Side-chain changes in a nanobody against a glycosyltransferase

The starting design was a 117-residue nanobody, modelled with all three of its binding loops (CDRs) resting on a largely helical patch of its target, a glycosyltransferase. The structures and every effect on binding described here came from computational prediction, and none was measured.

Target sequence: MDQRTSSHTLVYIVRPGENEELRMSLRSLRNLPHDEVWIVGDKPSWVSDEVNFIQGNLGPTSHDNVYNNIRLACAHPDVADEFVIMNDDFFITEQMPTIPNWYRSTLDEHIALPRVQRQRGWWLESLTLTRIALLAHGIKVPLSYELHVPFAVNKAAMGETLTQFSYVNPGNPPQWRSLYGNMHQIPAEPHEDCKRYVGNELVRPLHSCDDGSFFLIERELQQLFPEPSKYEVT

Starting nanobody: QVQLVESGGGLVQPGGSLRLSCAASRSIANVDRAGWYRQAPGKERESVASHILGILTFYADSVKGRFTISRDNAKNTVYLQMNSLKPEDTAVYYCTTLIVARKEHSWGQGTQVTVSS

A model of the two together, with the target as the first chain:
């Protein structure tokens, strides 16, 4: 396989506050080829000057922050034309030389999951708004790209997509992964999600968690990544 | 573009009820989402209730069982029935409609609801 030597620009969308998940995610980047790291949102006090920073999290809600922080990255002249969107709870647990191109299922199949239907909250509303918008723009069978994995994008294409669909937000934005993936017909394979809610075993090559489950894996991550990265002040 | 005018707000004691109305300037039969959101001073704006494609109804957890969204297509009006009102329901309430095919998301000017003894 002719693998081009490439370095990715990584763009983290980061919530306010101290963020030990982010610390471990940044350490795990030794397993992911990259040259620049950006944070959009808030910069935790321990993050070093090796990380580029864009102030975001401008509201009005925490859900709007994710959507709009990505738009800020897309609008910034110094952010590379191609970049990879990262969450602070992505842990690269083995060498990952390429960014996966995955989708979950059709969007209808995702919406129909009993877990999604039981909640009837912001998530179901957002997925449904995403579906309506994609169908109205001529996507016949929308896919769900809603997996917790690094997500590679073209800067201009993502910026245009999110601006195009901003009107669909009633106070709960549509889902940016599925907007981008469907509007640009990103070739992808079906895959299981990497997010885990219980247990202490790390998924390879990529593990993701939520706030409530980080403590279950924190020790294993510390054992796997004991050395501070260059992205941490000493 | 659809014009939306809210009415029915006011001052009410805790435990009381109000019915908000949102009159639309044209037909709402083909509206993809009709809904209500609210914002109190110094707080994040939040979606309160929505009715999507006539088959999905969403309510914020803080209002479930107390608030009911409905619409009357013949009168081009969206309603929010608010029962068992609490001081934390105090906010400006905004009516919204979304028509995706027209890229049209309309907001009203808002109506004040104040719940105080």
């Amino acid at each position: 396989m002719d693998q081009r030597t490439s370095s990715h620009t990584l763009v983290y969308i980061v919530r306010p506050g101290e963020n030990e998940e982010l610390r471990m995610s940044l350490r795990s980047l030794r397993n992911l080829p990259h040259d620049e790291v950006w944070i959009v949102g808030d910069k935790p006090s321990w993050v070093s000057d090796e990380v580029n920073f864009i102030q975001g999290n401008l509201g009005p809600t925490s859900h709007d922050n994710v959507y709009n922080n990505i738009r800020l990255a897309c609008a910034h002249p110094d952010v590379a034309d191609e970049f990879v969107i990262m969450n602070d709870d992505f842990f690269i647990t083995e060498q990952m030389p390429t960014i996966p191109n995955w989708y979950r299922s059709t969007l209808d199949e995702h919406i129909a999951l009993p877990r999604v239907q039981r909640q009837r909250g912001w998530w179901l509303e957002s997925l449904t708004l995403t579906r309506i918008a994609l169908l109205a723009h001529g996507i016949k069978v929308p896919l769900s790209y809603e997996l917790h994995v690094p997500f590679a994008v073209n800067k201009a294409a993502m910026g245009e997509t999110l601006t195009q669909f901003s009107y669909v937000n009633p106070g709960n934005p549509p889902q940016w992964r599925s907007l981008y993936g469907n509007m640009h017909q990103i070739p992808a394979e079906p895959h299981e999600d990497c997010k885990r809610y219980v247990g202490n075993e790390l998924v390879r090559p990529l593990h993701s968690c939520d706030d409530g489950s980080f403590f279950l894996i924190e020790r294993e991550l510390q054992q796997l990544f004991p050395e501070p990265s260059k992205y941490e002040v000493t | 573009q659809v014009q939306l005018v809210e009415s029915g707000g006011g001052l009410v004691q805790p435990g009381g009820s109000l019915r908000l109305s949102c009159a639309a300037s044209r037909s709402i039969a083909n509206v993809d989402r009709a809904g209500w959101y609210r914002q109190a001073p110094g707080k994040e704006r939040e979606s309160v209730a929505s009715h999507i494609l006539g088959i999905l109804t969403f309510y914020a957890d803080s209002v479930k069982g107390r608030f009911t969204i409905s619409r009357d297509n013949a009168k081009n009006t969206v309603y929010l029935q608010m029962n068992s009102l609490k001081p934390e329901d105090t906010a400006v309430y905004y009516c919204t409609t979304l028509i995706v095919a027209r890229k049209e998301h309309s907001w009203g000017q808002g109506t004040q609801v104040t719940v105080s003894s």

Residues are numbered sequentially along each chain, not by an antibody scheme. The nanobody held the target's Glu125 through a salt bridge from Arg33 in CDR1 and a hydrogen bond from Ser50 in CDR2. Nonpolar CDR2 side chains covered target Thr128 and Ile132, while CDR3 lay across target Ile132, Ala136, Tyr167, Val168 and Pro170. Each variant was made from, and compared with, the best design so far, called the baseline.

The first variant changed alanine 34 to valine in CDR1, where the alanine had no steady contact with the target. It scored level with the baseline and was not kept. Valine made no steady contact either, and nearby, binder Ile55 replaced Leu53 against target Ile132.

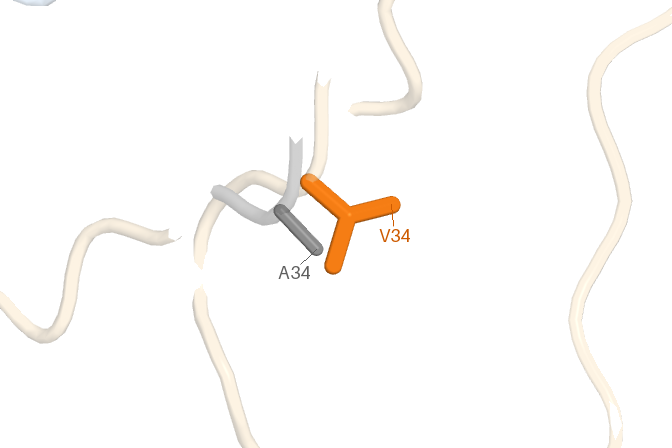
Alanine 34 to valine, with the old side chain gray and the new one orange; target residues, blue in close-ups, are too distant to appear here. Throughout, dashed lines are the polar contacts of just the one model drawn; only those that persist from model to model count as bonds in the text.

Next came serine 50 to proline, at the CDR2 residue that hydrogen-bonded to target Glu125. This variant was predicted to bind more weakly and was dropped. Proline still touched the glutamate, but it has no hydroxyl to donate a hydrogen bond, which probably contributed to the loss.

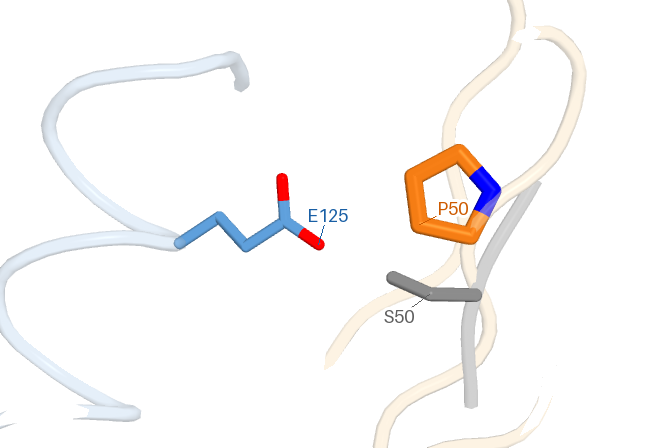
Serine 50 to proline, beside target Glu125.

In CDR3, lysine 103, which lay against target Tyr167, was changed to tyrosine. Predicted binding was about the same, so the baseline stood. The ring kept that contact and also reached target His137, to no evident benefit.

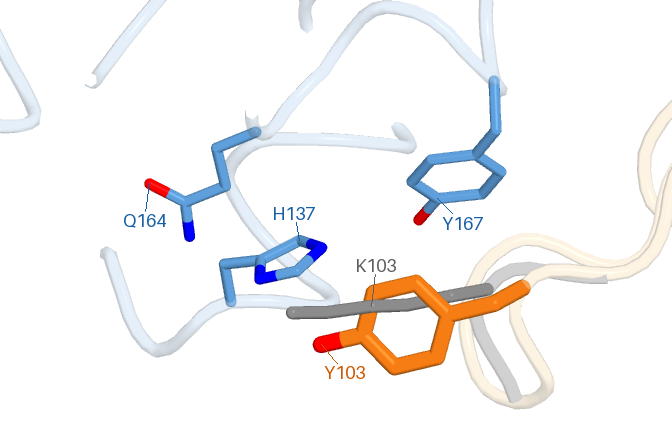
Lysine 103 to tyrosine, with target His137, Gln164 and Tyr167.

Changing lysine 103 to tryptophan put a larger ring at the same site beside target Tyr167. The variant scored on a par with the baseline, and lysine stayed. Tryptophan touched target His137, Gln164 and Tyr167, suggesting that simply covering more surface here was worth little.

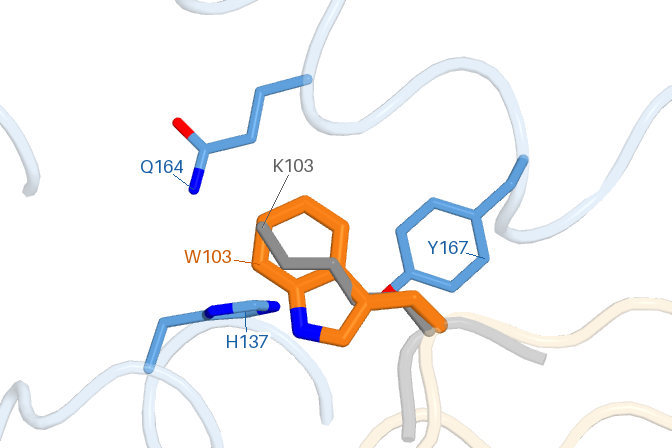
Lysine 103 to tryptophan, with target His137, Gln164 and Tyr167.

Valine 100 to tryptophan altered a CDR3 residue that nestled against target Ile132 and Ala136 and made a backbone hydrogen bond with Tyr167. The result scored below the baseline and was set aside. It could not be placed reliably on the target, plausibly because a space that suited valine was too small for an indole ring.

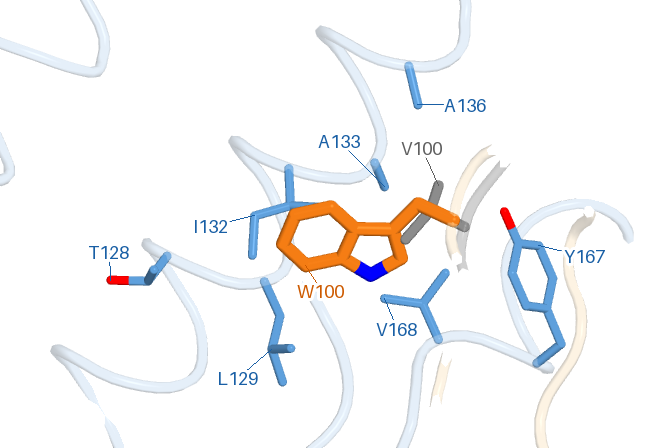
Valine 100 to tryptophan, overlaid on the earlier design's pose near target Ile132, Ala136 and Tyr167.

The next variant combined aspartate 32 to alanine in CDR1 with lysine 103 to arginine. The aspartate had only grazed target Ile132, and the lysine had leaned on target Tyr167. The pair was predicted to bind more tightly and became the baseline. Ala32 settled against Ile132, while Arg103 kept the Tyr167 contact and added a hydrogen bond to target His137. Removing a charge beside a nonpolar residue and gaining a hydrogen bond could each have helped, but neither change was tested alone.

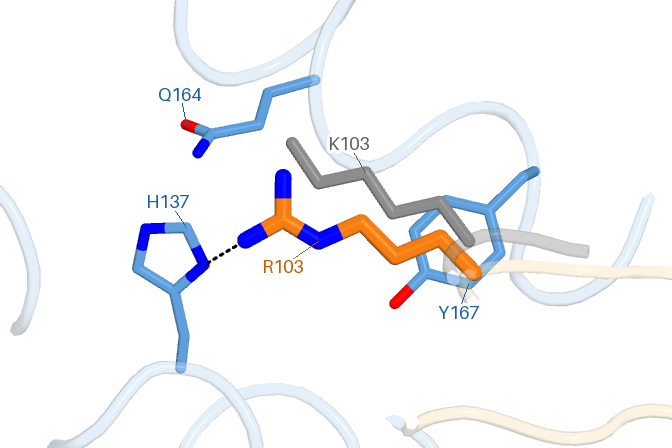
Lysine 103 to arginine, with target His137, Gln164 and Tyr167.

Alanine 32 to glycine was then paired with isoleucine 52 to glycine in CDR2. The alanine had touched target Ile132, and the isoleucine target Glu125, Thr128 and Leu129. This variant scored far below the baseline and was discarded. No dependable binding arrangement emerged. Glycine removes side-chain packing and loosens the backbone, and either effect may have mattered at either site.

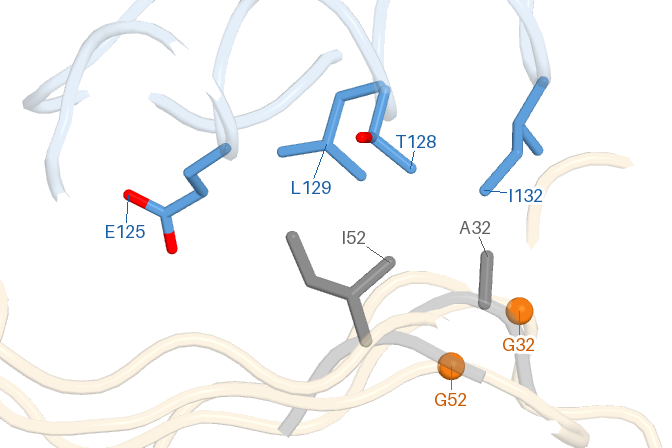
Isoleucine 52 and alanine 32 to glycine, with target Glu125, Thr128, Leu129 and Ile132.

The same two residues, facing the target helix from Glu125 to Ile132, were changed again: alanine 32 to tryptophan and isoleucine 52 to asparagine. The variant was expected to be a much weaker binder and was not kept. Its placement was uncertain, so crowding by tryptophan and a polar amide in a partly nonpolar site were only possible explanations.

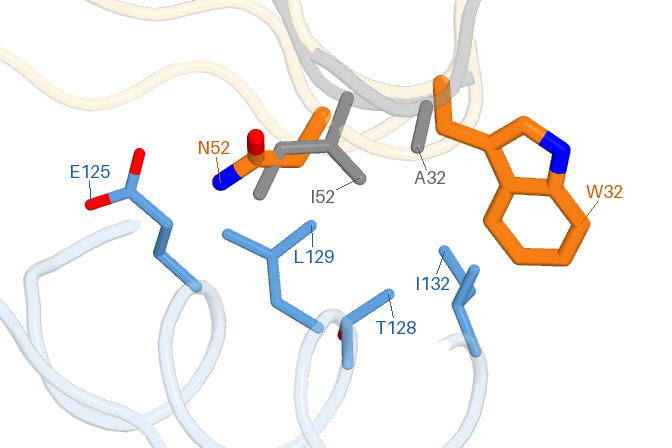
Isoleucine 52 to asparagine and alanine 32 to tryptophan, overlaid on the earlier design's pose near target Glu125, Thr128, Leu129 and Ile132.

Serine 50 to threonine added a methyl group to the side chain that hydrogen-bonded to target Glu125. Predicted binding was far weaker, and serine stayed. Threonine preserved the bond and pressed against the glutamate, while binder Ile52 lost its contact there. The contacts did not fully explain so large a drop, though together with the proline result they suggested little room for more than serine.

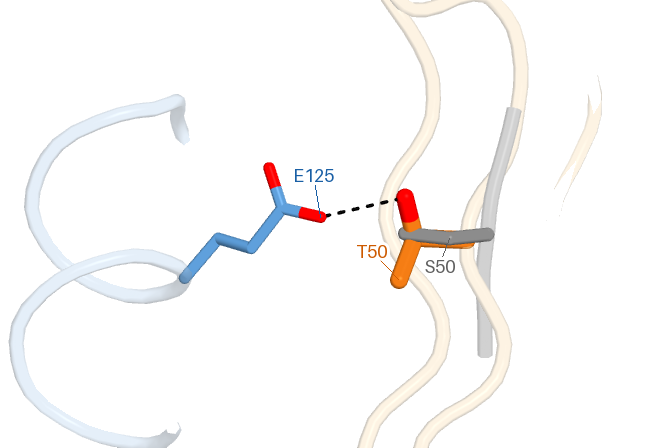
Serine 50 to threonine, beside target Glu125.

Isoleucine 52 to valine removed one carbon from the residue resting on target Glu125, Thr128 and Leu129. This variant scored far above the baseline and replaced it. Valine only brushed those residues and target Ile132, so added packing was not an evident cause. Perhaps isoleucine had been slightly too large, and valine eased the fit while remaining branched and nonpolar, unlike glycine or asparagine.

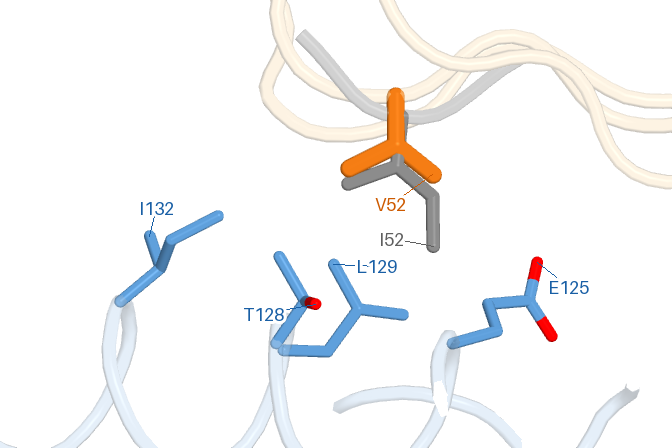
Isoleucine 52 to valine, with target Glu125, Thr128, Leu129 and Ile132.

Valine 52, in light contact with that helix, was next changed to arginine. The variant was predicted to bind much more weakly and was dropped. Arginine formed a salt bridge with target Glu125, but the binder lost contacts elsewhere with target Arg120, Trp122 and Ile132. Its bulk probably shifted the interface at a cost the charge pair could not repay.

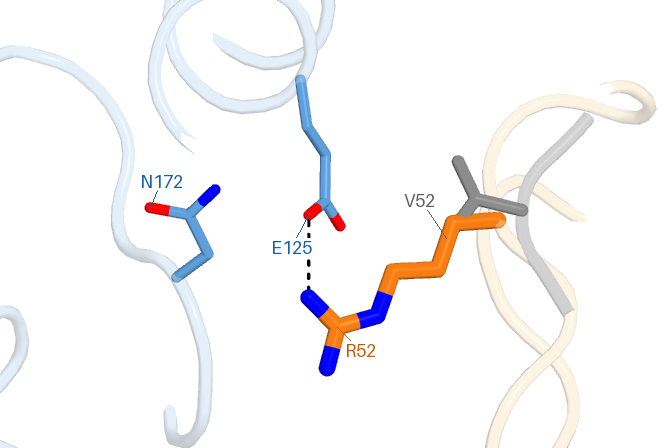
Valine 52 to arginine, with the old binder overlaid on the new pose near target Glu125 and Asn172.

Leucine 56 to phenylalanine changed a CDR2 residue that skimmed target Arg120 and Thr128. It scored far below the baseline, so leucine remained. The new ring found no steady partner, and binder Phe58 lost contact with target Arg120 and Trp122. The damage may therefore have come from disturbing a neighbour.

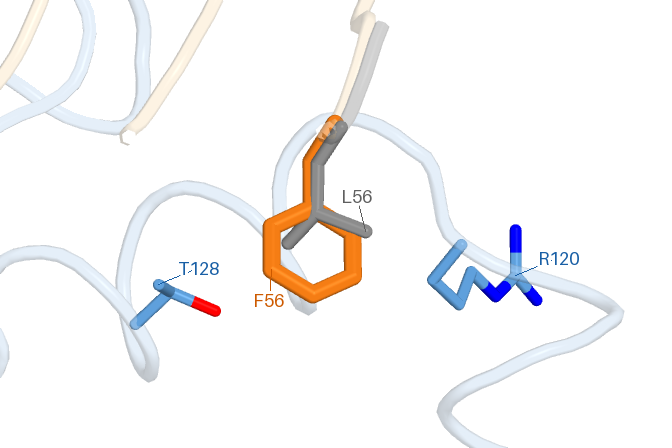
Leucine 56 to phenylalanine, with target Arg120 and Thr128.

Threonine 57 to alanine in CDR2 came together with arginine 103 to glutamine. The threonine had no lasting target contact, whereas the arginine hydrogen-bonded to target His137 and lay against it and Tyr167. Expected to be a far weaker binder, this variant was discarded. Glutamine retained only the Tyr167 contact. Losing His137 was a plausible cause, although an effect of Ala57 on loop shape could not be excluded.

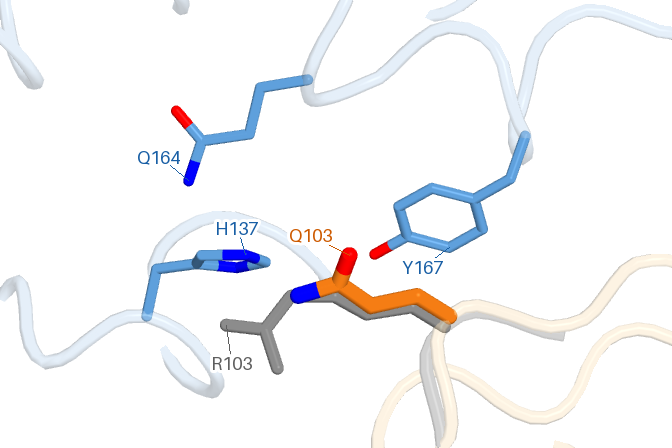
Arginine 103 to glutamine, with target His137, Gln164 and Tyr167.

Another pair was alanine 32 to valine and histidine 105 to leucine. The alanine touched target Ile132, while the CDR3 histidine hydrogen-bonded to the target backbone at Tyr167 and Val168 and rested on Asn169 and Pro170. Predicted binding hardly moved, and the baseline stood. Val32 still met Ile132, and Leu105 kept only Pro170. The histidine's hydrogen bonds thus seemed dispensable, unless one change had offset the other.

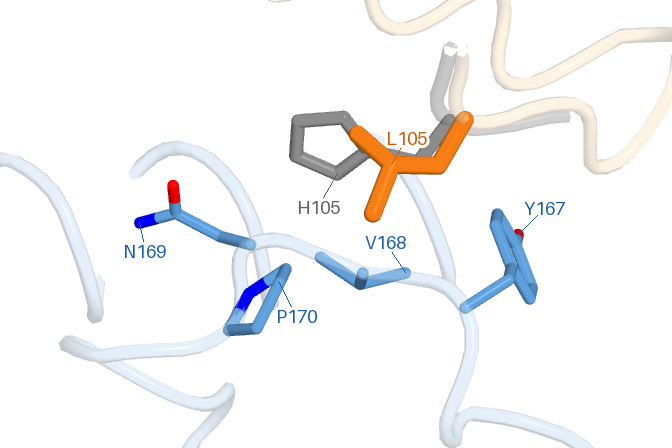
Histidine 105 to leucine, with target Tyr167, Val168, Asn169 and Pro170.

Histidine 105 to asparagine altered that same contact with target residues 167 to 170, this time alone. The variant scored far below the baseline and was not kept. Asparagine made only glancing contact with target Tyr167, Asn169 and Pro170, and no hydrogen bonds. It was probably too small and polar to pack as histidine or leucine had.

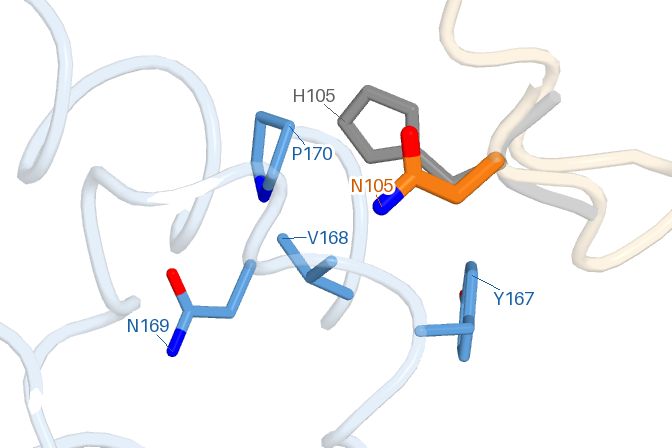
Histidine 105 to asparagine, with target Tyr167, Val168, Asn169 and Pro170.

Arginine 33 to glutamine was combined with valine 52 to arginine. Arg33 had formed the salt bridge with target Glu125 and touched Leu129 and Asn169, while Val52 sat lightly on the same helix as the glutamate. Much weaker binding was predicted, and the pair was dropped. No reliable pose was found, so the new arginine apparently could not stand in for the old. Because Arg52 had already been harmful alone, the cost of losing Arg33 remained unknown.

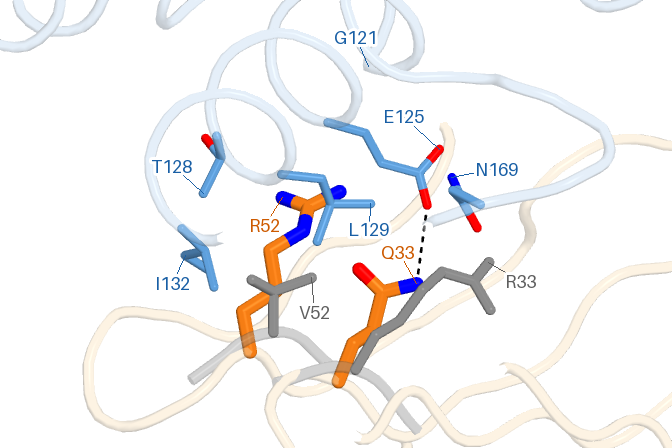
Arginine 33 to glutamine and valine 52 to arginine, with target Glu125, Thr128, Leu129, Ile132 and Asn169.

Histidine 105, with its hydrogen bonds to the target backbone and its contacts on Asn169 and Pro170, was also changed to tyrosine. The variant scored about even with the baseline, and histidine stayed. Tyrosine lay against both target residues and hydrogen-bonded to Asn169, supporting the idea that firm packing here mattered more than any particular hydrogen bond.

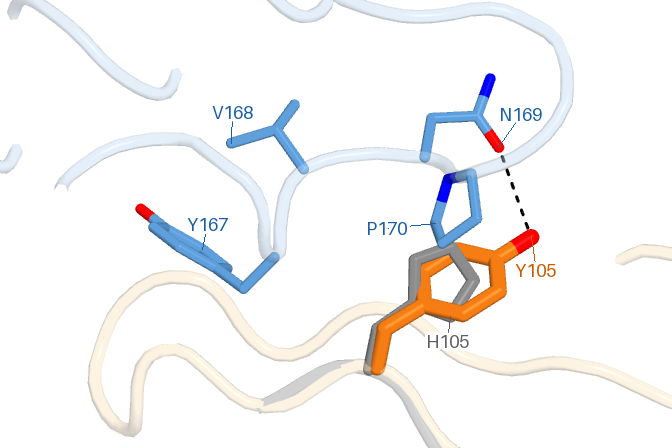
Histidine 105 to tyrosine, with target Tyr167, Val168, Asn169 and Pro170.

The best design overall carried aspartate 32 to alanine, isoleucine 52 to valine and lysine 103 to arginine. It was predicted to bind far more tightly than the starting nanobody, with a confidently modelled interface.

Final nanobody: QVQLVESGGGLVQPGGSLRLSCAASRSIANVARAGWYRQAPGKERESVASHVLGILTFYADSVKGRFTISRDNAKNTVYLQMNSLKPEDTAVYYCTTLIVARREHSWGQGTQVTVSS

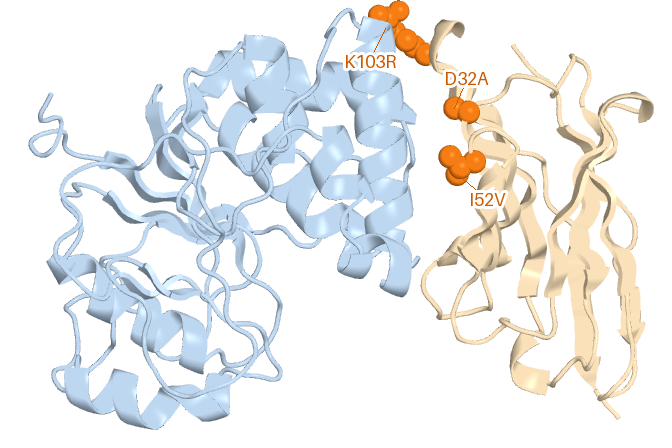
The whole final complex, with the target pale blue, the binder pale orange and the side chains that differ from the start as orange spheres.

The predictions favored a binder that met target Glu125 with Arg33 and a small hydrogen-bond donor, Ser50, and faced the helix around Ile132 with compact nonpolar residues: alanine or possibly valine at 32, and valine at 52 and 100. In CDR3, the favored design spanned target His137 and Tyr167 with Arg103 and covered Pro170 with a sizeable side chain at 105, where tyrosine served about as well as histidine. Binder Leu53, Phe58 and Leu98 and framework residues Tyr37, Glu44 and Ser47 also carried the interface, but were never varied. The predictions argued against proline or threonine at 50, bulky replacements at 52, 56 and 100, and asparagine at 105. On this surface, they rewarded side chains of fitting size more than additional contacts.